# A nanobody against a beta-ketoacyl synthase N-terminal domain-containing protein

An arginine on a surface loop marked this site on the target, a beta-ketoacyl synthase N-terminal domain-containing protein from Pseudomonadota. The site also offered acidic side chains, a tryptophan and a hydrophobic patch. All structures and binding effects described here were computed, not measured.

Target sequence: MAGNLAATLASLPLKPGYYVATDTACSAASHATTVLLRREGIGGARDYCHFERIEQTGPQSYRVTQSCAELQGGLPAQTSVVTWTIPGATRFQTRSADGWEHRARHCEQSQMPADWQANDIGDVTG

Starting nanobody sequence: DVQLQASGGGSVQAGGSLRLSCVASQNLNGKFDEGWYRQVPGSQRERVALIDGHQTFFAGSVEGRFTISRDNAKNSIYLQMNNLKPEDSAVYYCRAGNFGGYWGQGTQVTVSS

Computed backbone of the complex, before any changes:
Amino acid sequence: MAGNLAATLASLPLKPGYYVATDTACSAASHATTVLLRREGIGGARDYCHFERIEQTGPQSYRVTQSCAELQGGLPAQTSVVTWTIPGATRFQTRSADGWEHRARHCEQSQMPADWQANDIGDVTG
Amino acid sequence: DVQLQASGGGSVQAGGSLRLSCVASQNLNGKFDEGWYRQVPGSQRERVALIDGHQTFFAGSVEGRFTISRDNAKNSIYLQMNNLKPEDSAVYYCRAGNFGGYWGQGTQVTVSS
């Protein structure tokens, strides 16, 4: 493996759609365990993070500069650098600068609780 | 800027109880889901309990023993930990956020057998 190789990418190599924390079944998803991954960012019910820069730092590793803001408005956006590990197109792990790790895998919309199934996410998945 | 401060940790014998508190520096007004995580040295932080609007979630290892509550007037959440076991020993952190968000400083919980 080459040393500190970094390539800038337009998007992460992940299937767009719902991702649920790996310790939670798709059918047991909640706002706190579920995010919607788009080409340009990732967010949940209460916040959204735009991917400002995506750099591949290894075969399965990426350094992502992301700007996150809560959706009600009133707090400024926060920019951070987060490490992503993507072993395949349907799962990821993130590690924030303070060392917290979040692991999630793709859930088909039909596997989600009823209120998520009613959402029109065709603009994300199409 | 939002700051979270966790407190209430300490040492207790197995079977005992502790109550953790987390105070936000300002009113978050439902902007984030809130909860507690824990970490043993050398391991990743584990989700323990969340409060998501009116619903709660608990890790299987603590279900039935821990409860979580919110006092919006005090910008605070609480974790009541009953029937503590040595494996509950960890640094406990409060968090407000979904994908982004804020972390409090840890508070040590030590349960001796």

Numbering is sequential along each chain and follows no antibody scheme. Each variant was compared with the parent sequence, the best design up to that point. Substituted residues always belong to the nanobody.

## Lys31Leu

Predicted binding was weaker. In CDR1, Lys31 had formed a salt bridge with target Glu70, hydrogen-bonded to the Gly73 backbone and packed against Gln72 and Leu75. The variant could not be placed reliably, but a leucine side chain can make neither polar interaction.

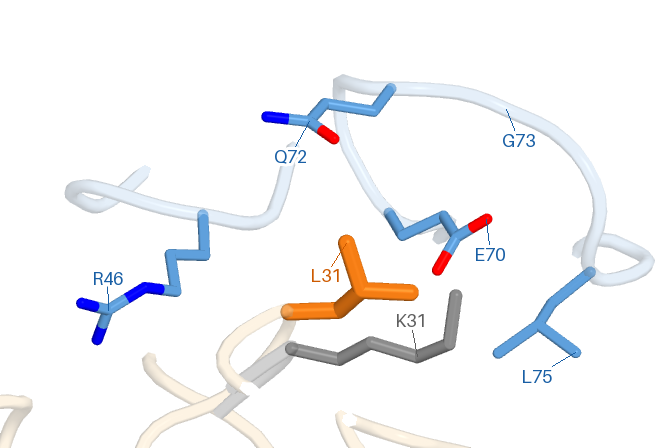
Lys31Leu near target Glu70, Gly73 and Leu75, with the old side chain gray, the new one orange and target residues blue. In every panel, a dashed line is a polar contact in that particular model; the text follows the consensus of the predictions, so the two can differ.

## Asp33Glu+Asp52Tyr

This variant was expected to be a much weaker binder. Asp33 in CDR1 and Asp52 in CDR2 had both paired with target Arg46, and Asp52 also hydrogen-bonded to target His31. Lengthening one acid and replacing the other with a ring may have disrupted this arrangement, although the modelled pose was uncertain.

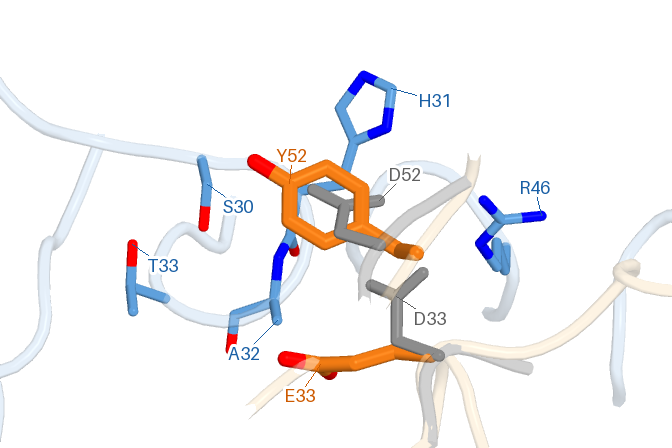
Asp33Glu+Asp52Tyr overlaid on the parent's pose, near target His31 and Arg46.

## Gly30Trp

Predicted affinity decreased sharply. Gly30 in CDR1 had hydrogen-bonded to target Arg46 through its backbone. No dependable pose emerged, but the loop may need glycine's small size or conformational freedom.

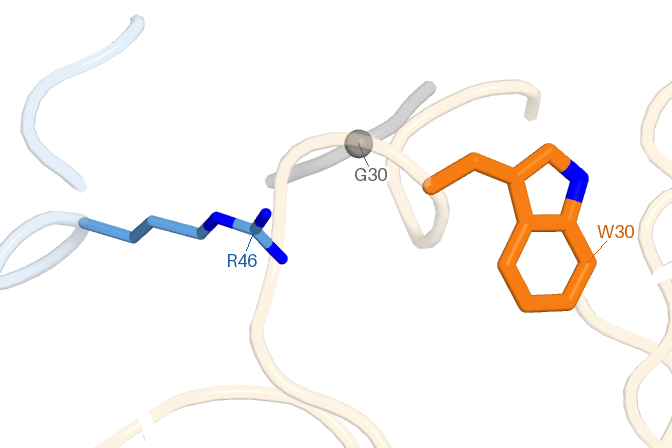
Gly30Trp beside target Arg46.

## Asp33Leu+Phe99Tyr

The pair was computed to be unfavorable. Leucine removed the charge that had paired with target Arg46. Tyrosine added a hydroxyl to CDR3's Phe99, which had rested on target Val35, Ile42, Cys49, Trp84, Phe92 and Thr94. The new contacts were uncertain, and neither substitution could be singled out.

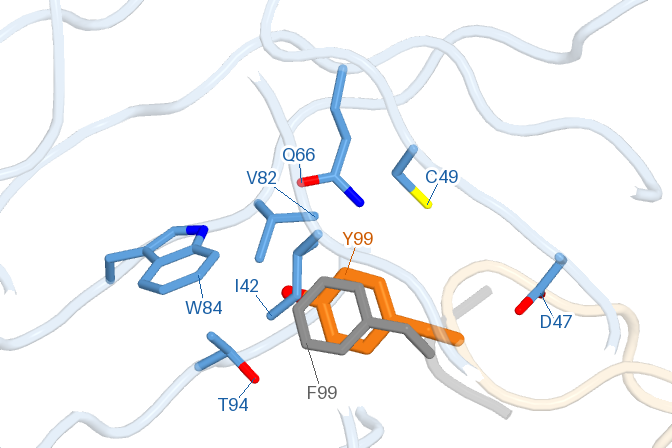
Phe99Tyr near target Ile42, Cys49 and Trp84.

## Gly53Ile+Asn98Arg

By the model, this variant was far less likely to bind. Gly53 in CDR2 had only grazed target Arg46, while Asn98 in CDR3 lay loosely against target His31 and the Gly44–Asp47 stretch. Either larger side chain might have crowded the site, but no reliable pose was available to show it.

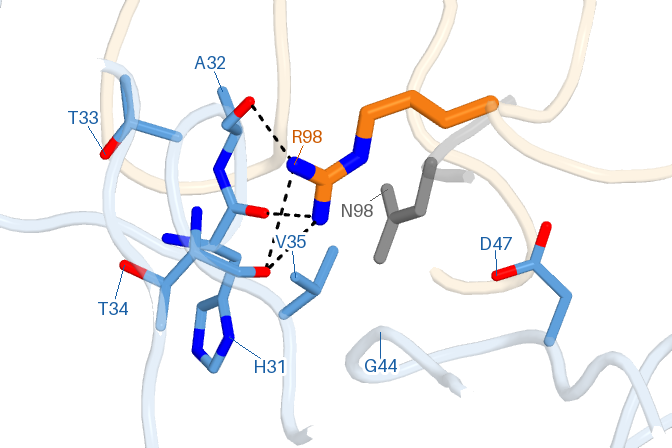
Asn98Arg near target His31, Gly44 and Asp47.

## Tyr102Asp

Predicted binding was much weaker. Tyr102 in CDR3 had both packed against and hydrogen-bonded to target Gln78. Aspartate lacks the ring and its reach, a plausible explanation that the uncertain pose could not confirm.

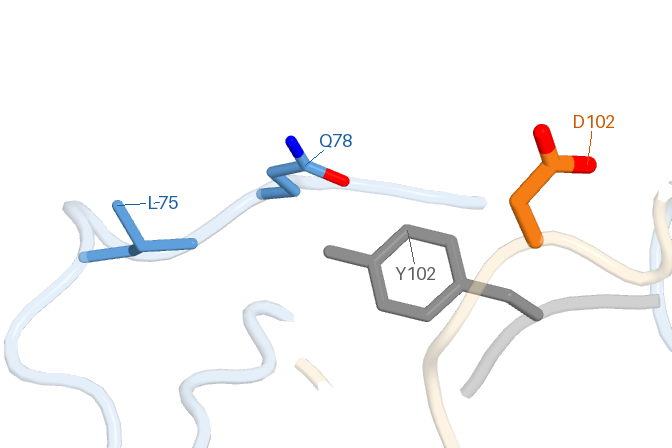
Tyr102Asp near target Leu75 and Gln78.

## Phe99Lys

This substitution was computed to be strongly unfavorable. The variant had no trustworthy pose, but placing a charge on the hydrophobic patch around target Val35, Ile42 and Cys49 would probably carry a desolvation cost.

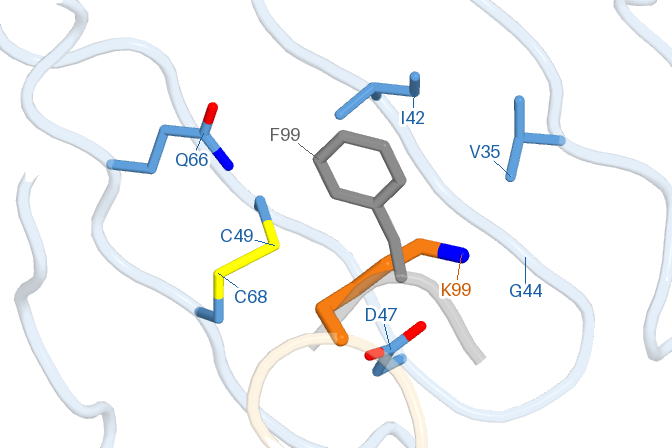
Phe99Lys near target Val35, Ile42 and Cys49.

## Gly30Lys

Predicted affinity decreased, and the complex was poorly defined. Like tryptophan, lysine added a side chain where the nanobody backbone met target Arg46, again suggesting a need for glycine. Charge repulsion may have contributed.

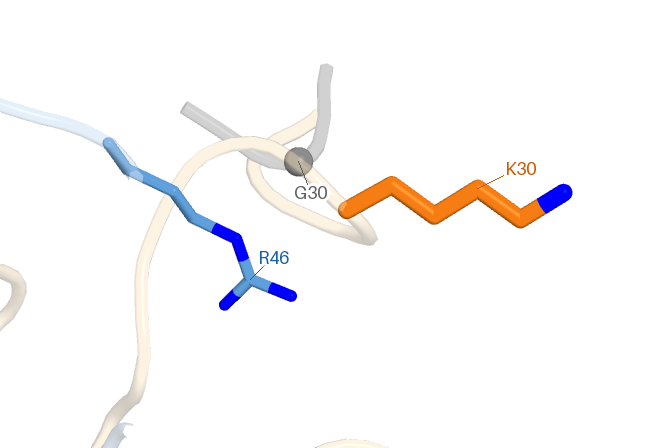
Gly30Lys beside target Arg46.

## Phe57Leu

The leucine variant was expected to be a weaker binder. Phe57 in CDR2 had no persistent contact with the target, and the variant's pose was unreliable, so the contacts did not explain this result.

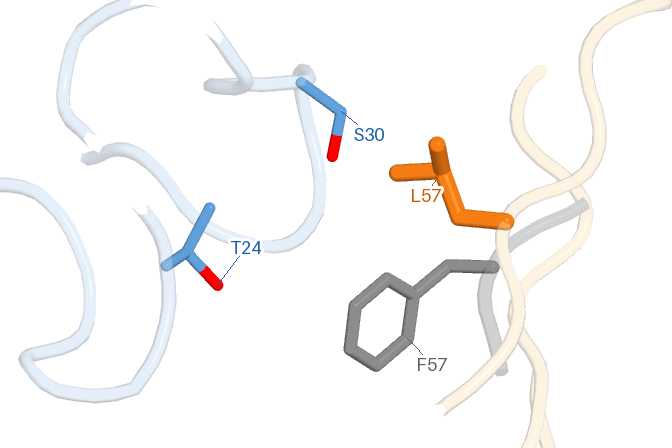
Phe57Leu with target Thr24 and Ser30.

## Asp33His

The model made this variant less likely to bind. A mostly neutral histidine could not replace the salt bridge to target Arg46, and its ring may have fitted poorly. Its position could not be established.

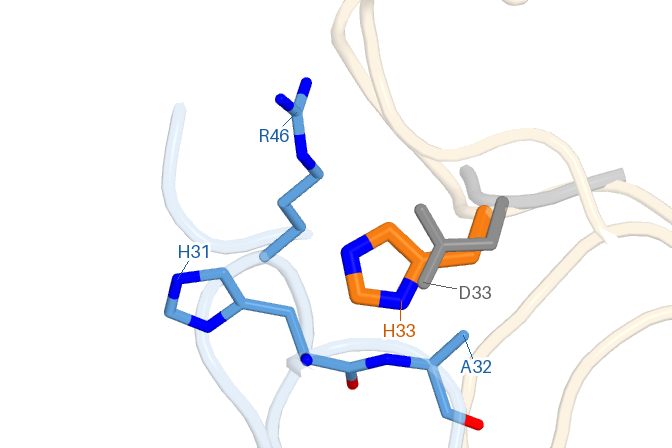
Asp33His near target His31, Ala32 and Arg46.

## Leu50Ala

Predicted binding fell steeply. Leu50 in CDR2 had only brushed target Ala32, too little to explain the loss, and the variant gave no firm pose. The leucine may have supported neighboring nanobody residues.

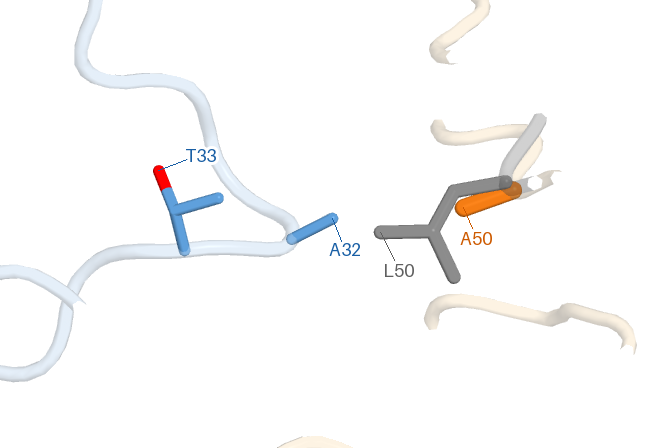
Leu50Ala near target Ala32 and Thr33.

## Asp33Val+Phe99Thr

Predicted binding was stronger, and this variant became the parent sequence. Val33 gave up the salt bridge and made only glancing contact with target His31, Ala32 and Arg46. Thr99 covered less of the hydrophobic patch, but retained packing on target Ile42 and Cys49 and the backbone hydrogen bond to Asp47. It added hydrogen bonds to Asp47 and the Gly44 backbone. Elsewhere, nanobody Lys31 lost packing on target Gln72, as did Asp52 on target His31.

Threonine's combination of methyl and hydroxyl plausibly suited the boundary between greasy and polar surface, although the gain could not be assigned to either substitution.

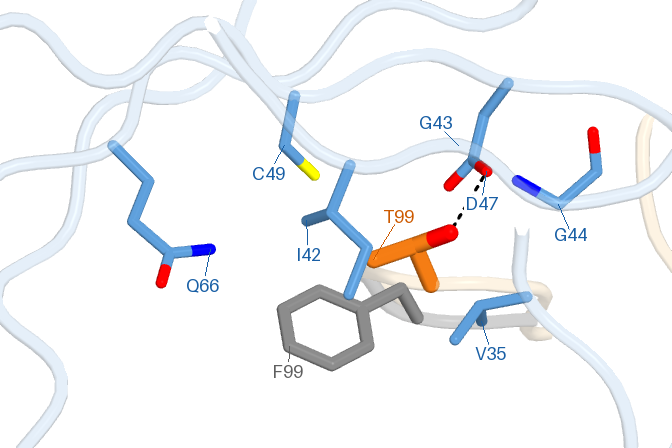
Phe99Thr near target Ile42, Gly44, Asp47 and Cys49.

## Gly30Gln+Thr99Ser

This pair was computed to be highly unfavorable and left the pose in doubt. Gly30 had been making backbone hydrogen bonds to target Arg46 and Gln72. Serine kept the hydroxyl of Thr99 but lacked the methyl suited to packing on target Ile42 and Cys49. Either change could have been responsible.

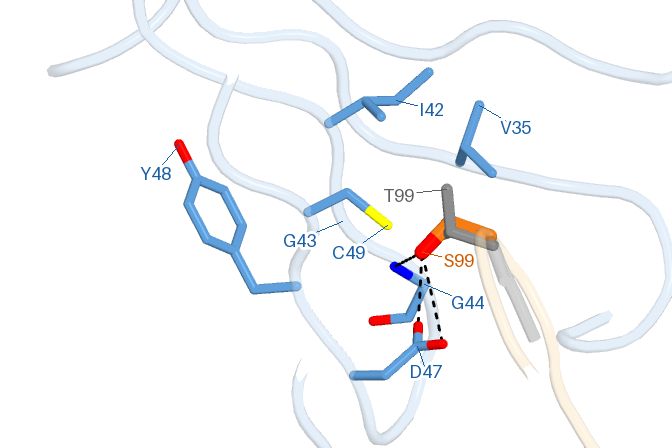
Thr99Ser near target Ile42, Asp47 and Cys49.

## Val33Ile

Predicted affinity increased, and Ile33 was carried forward. Where valine had scarcely reached the target, isoleucine packed against target His31. Its extra carbon apparently filled a gap while preserving the beta-branched shape. The earlier leucine, paired with Phe99Tyr, offered no clean comparison.

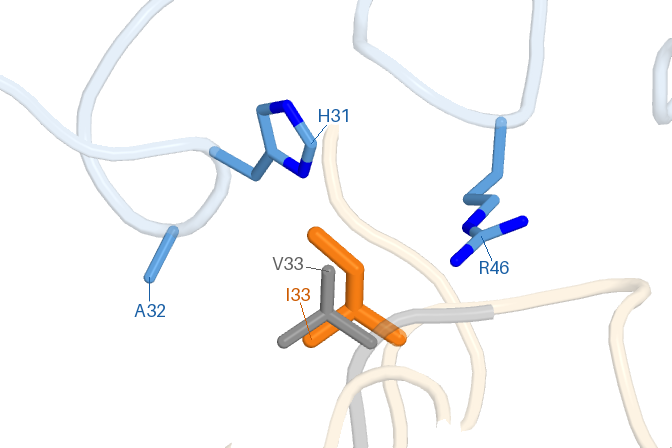
Val33Ile near target His31, Ala32 and Arg46.

## Lys31Leu

In the Ile33 background, this variant was expected to be a much weaker binder and could not be positioned with confidence. Lys31 had still been bonded to target Glu70 and the Gly73 backbone, so losing its amino group remained the likely cause.

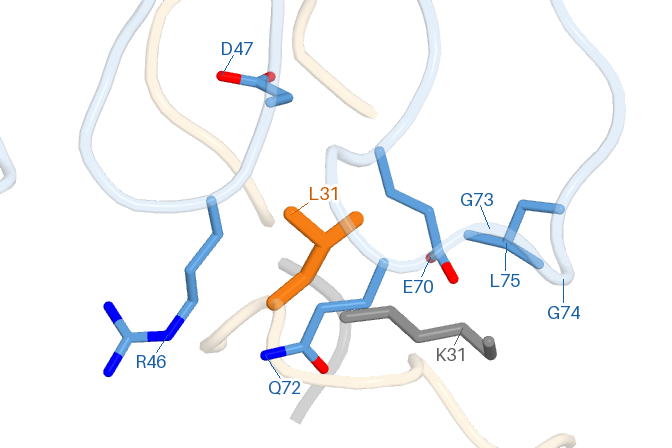
Lys31Leu near target Glu70, Gln72 and Gly73.

## Asn98Gln

The substitution was computed to be favorable and entered the parent sequence. Asn98 had hydrogen-bonded to the backbone of target His31. Gln98 kept that bond, reached the backbones of target Thr34 and Ala45, packed on Gly44 and bonded through its own backbone to Asp47. The added methylene seemingly let the amide bridge separate target segments. This apparently outweighed the loss of nanobody Thr99's contacts with target Gly44 and Cys49.

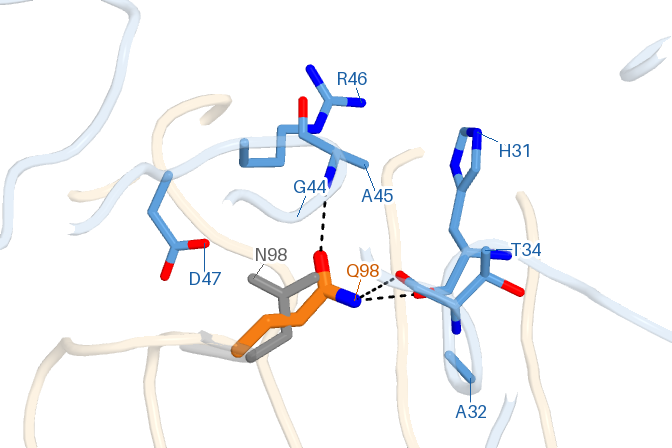
Asn98Gln near target His31, Thr34, Gly44 and Ala45.

## Leu50Val+Gln98Arg

Predicted binding was far weaker, with no credible pose. Valine shortened a side chain that now packed on target Ala32. Arginine replaced the bridging amide with a larger, charged group whose side chain donates hydrogen bonds but cannot accept them. Both changes were plausible causes.

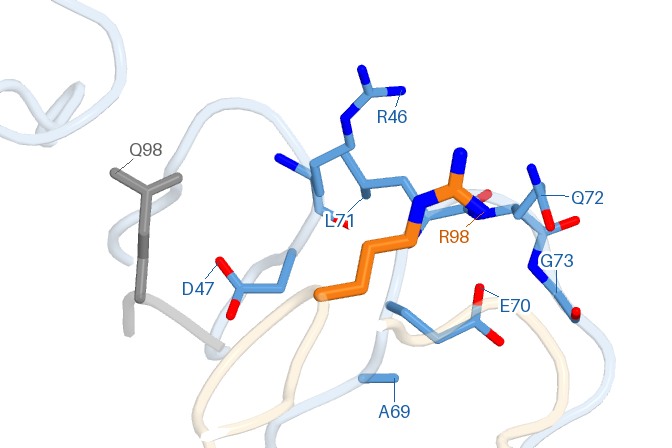
Gln98Arg overlaid on the parent's pose, with target Arg46, Asp47 and Glu70.

## Lys31Leu

With Gln98 present, predicted affinity decreased markedly. This time the contacts could be read. Leu31 still packed on target Glu70 and Leu75, but lost the salt bridge, the packing on Gln72 and the hydrogen bonds to Gln72 and Gly73. Nanobody Arg47 also lost its bond to target His102. Hydrophobic contact alone appeared insufficient at position 31.

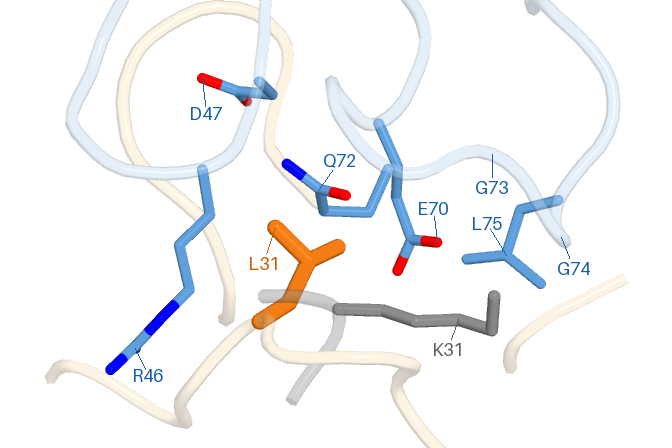
Lys31Leu near target Glu70, Gln72, Gly73 and Leu75.

## Phe32Leu+Thr56Ile

By the model, this variant was much less likely to bind. Phe32 in CDR1 had packed on target Glu70 and Leu75, whereas Leu32 lay against Arg46. Position 56 in CDR2 made no lasting contact with either side chain.

Nanobody Lys31 lost its bond to target Gly73. Nanobody Arg47 exchanged bonds to target Ala32 and His102 for a salt bridge with Asp23, and Asp52 regained packing on target His31. Losing the aromatic ring may have shifted the interface, but an effect of Thr56Ile could not be excluded.

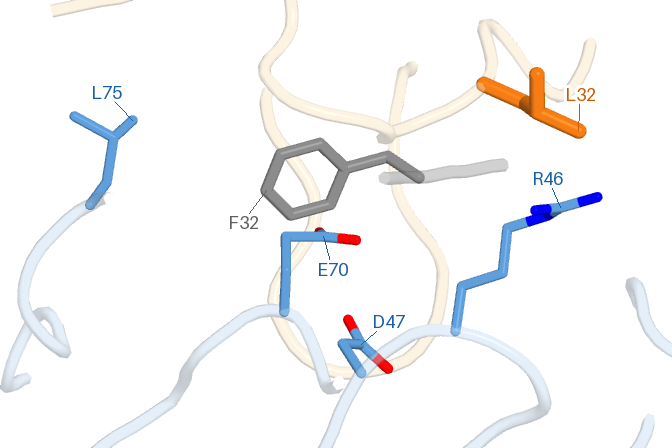
Phe32Leu near target Arg46, Glu70 and Leu75.

## The resulting design

The best design carried Asp33Ile+Asn98Gln+Phe99Thr. It was expected to be a much stronger binder than the starting nanobody, and its interface was modelled with confidence.

Final sequence: DVQLQASGGGSVQAGGSLRLSCVASQNLNGKFIEGWYRQVPGSQRERVALIDGHQTFFAGSVEGRFTISRDNAKNSIYLQMNNLKPEDSAVYYCRAGQTGGYWGQGTQVTVSS

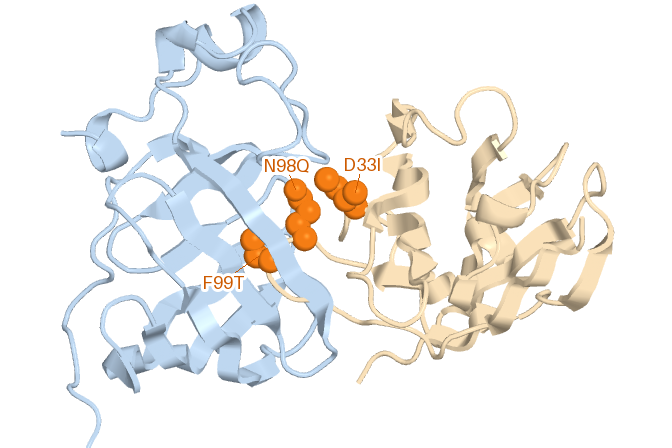
The final complex, with the target pale blue, the nanobody pale orange and side chains that differ from the start as orange spheres.

## What the predictions favor

In CDR1, the predictions favored glycine at position 30, a lysine at 31 to engage target Glu70, Gln72 and Gly73, and an isoleucine at 33 against target His31. In CDR3, they favored a long neutral amide at 98 to reach the target backbone and a tyrosine at 102 against target Gln78. Threonine at 99, between target Ile42 and Asp47, was favored as part of a pair.

Leu50 and Phe57, both finally resting on target Ala32, were best retained. Phe32 on target Leu75 and Asp52 opposite target Arg46 also appeared worth keeping, though neither was changed alone. Framework residues Tyr37, Arg45 and Trp103 packed on target Trp100 and were never varied.

The predictions argued against a side chain at position 30, loss of the amino group at 31, histidine at 33, shortening at 50, lysine at 99 and aspartate at 102. Arginine at 98 was disfavored only in combinations. Overall, they favored close-fitting side chains and hydrogen bonds to the target backbone, even at the price of a salt bridge and a broad aromatic contact.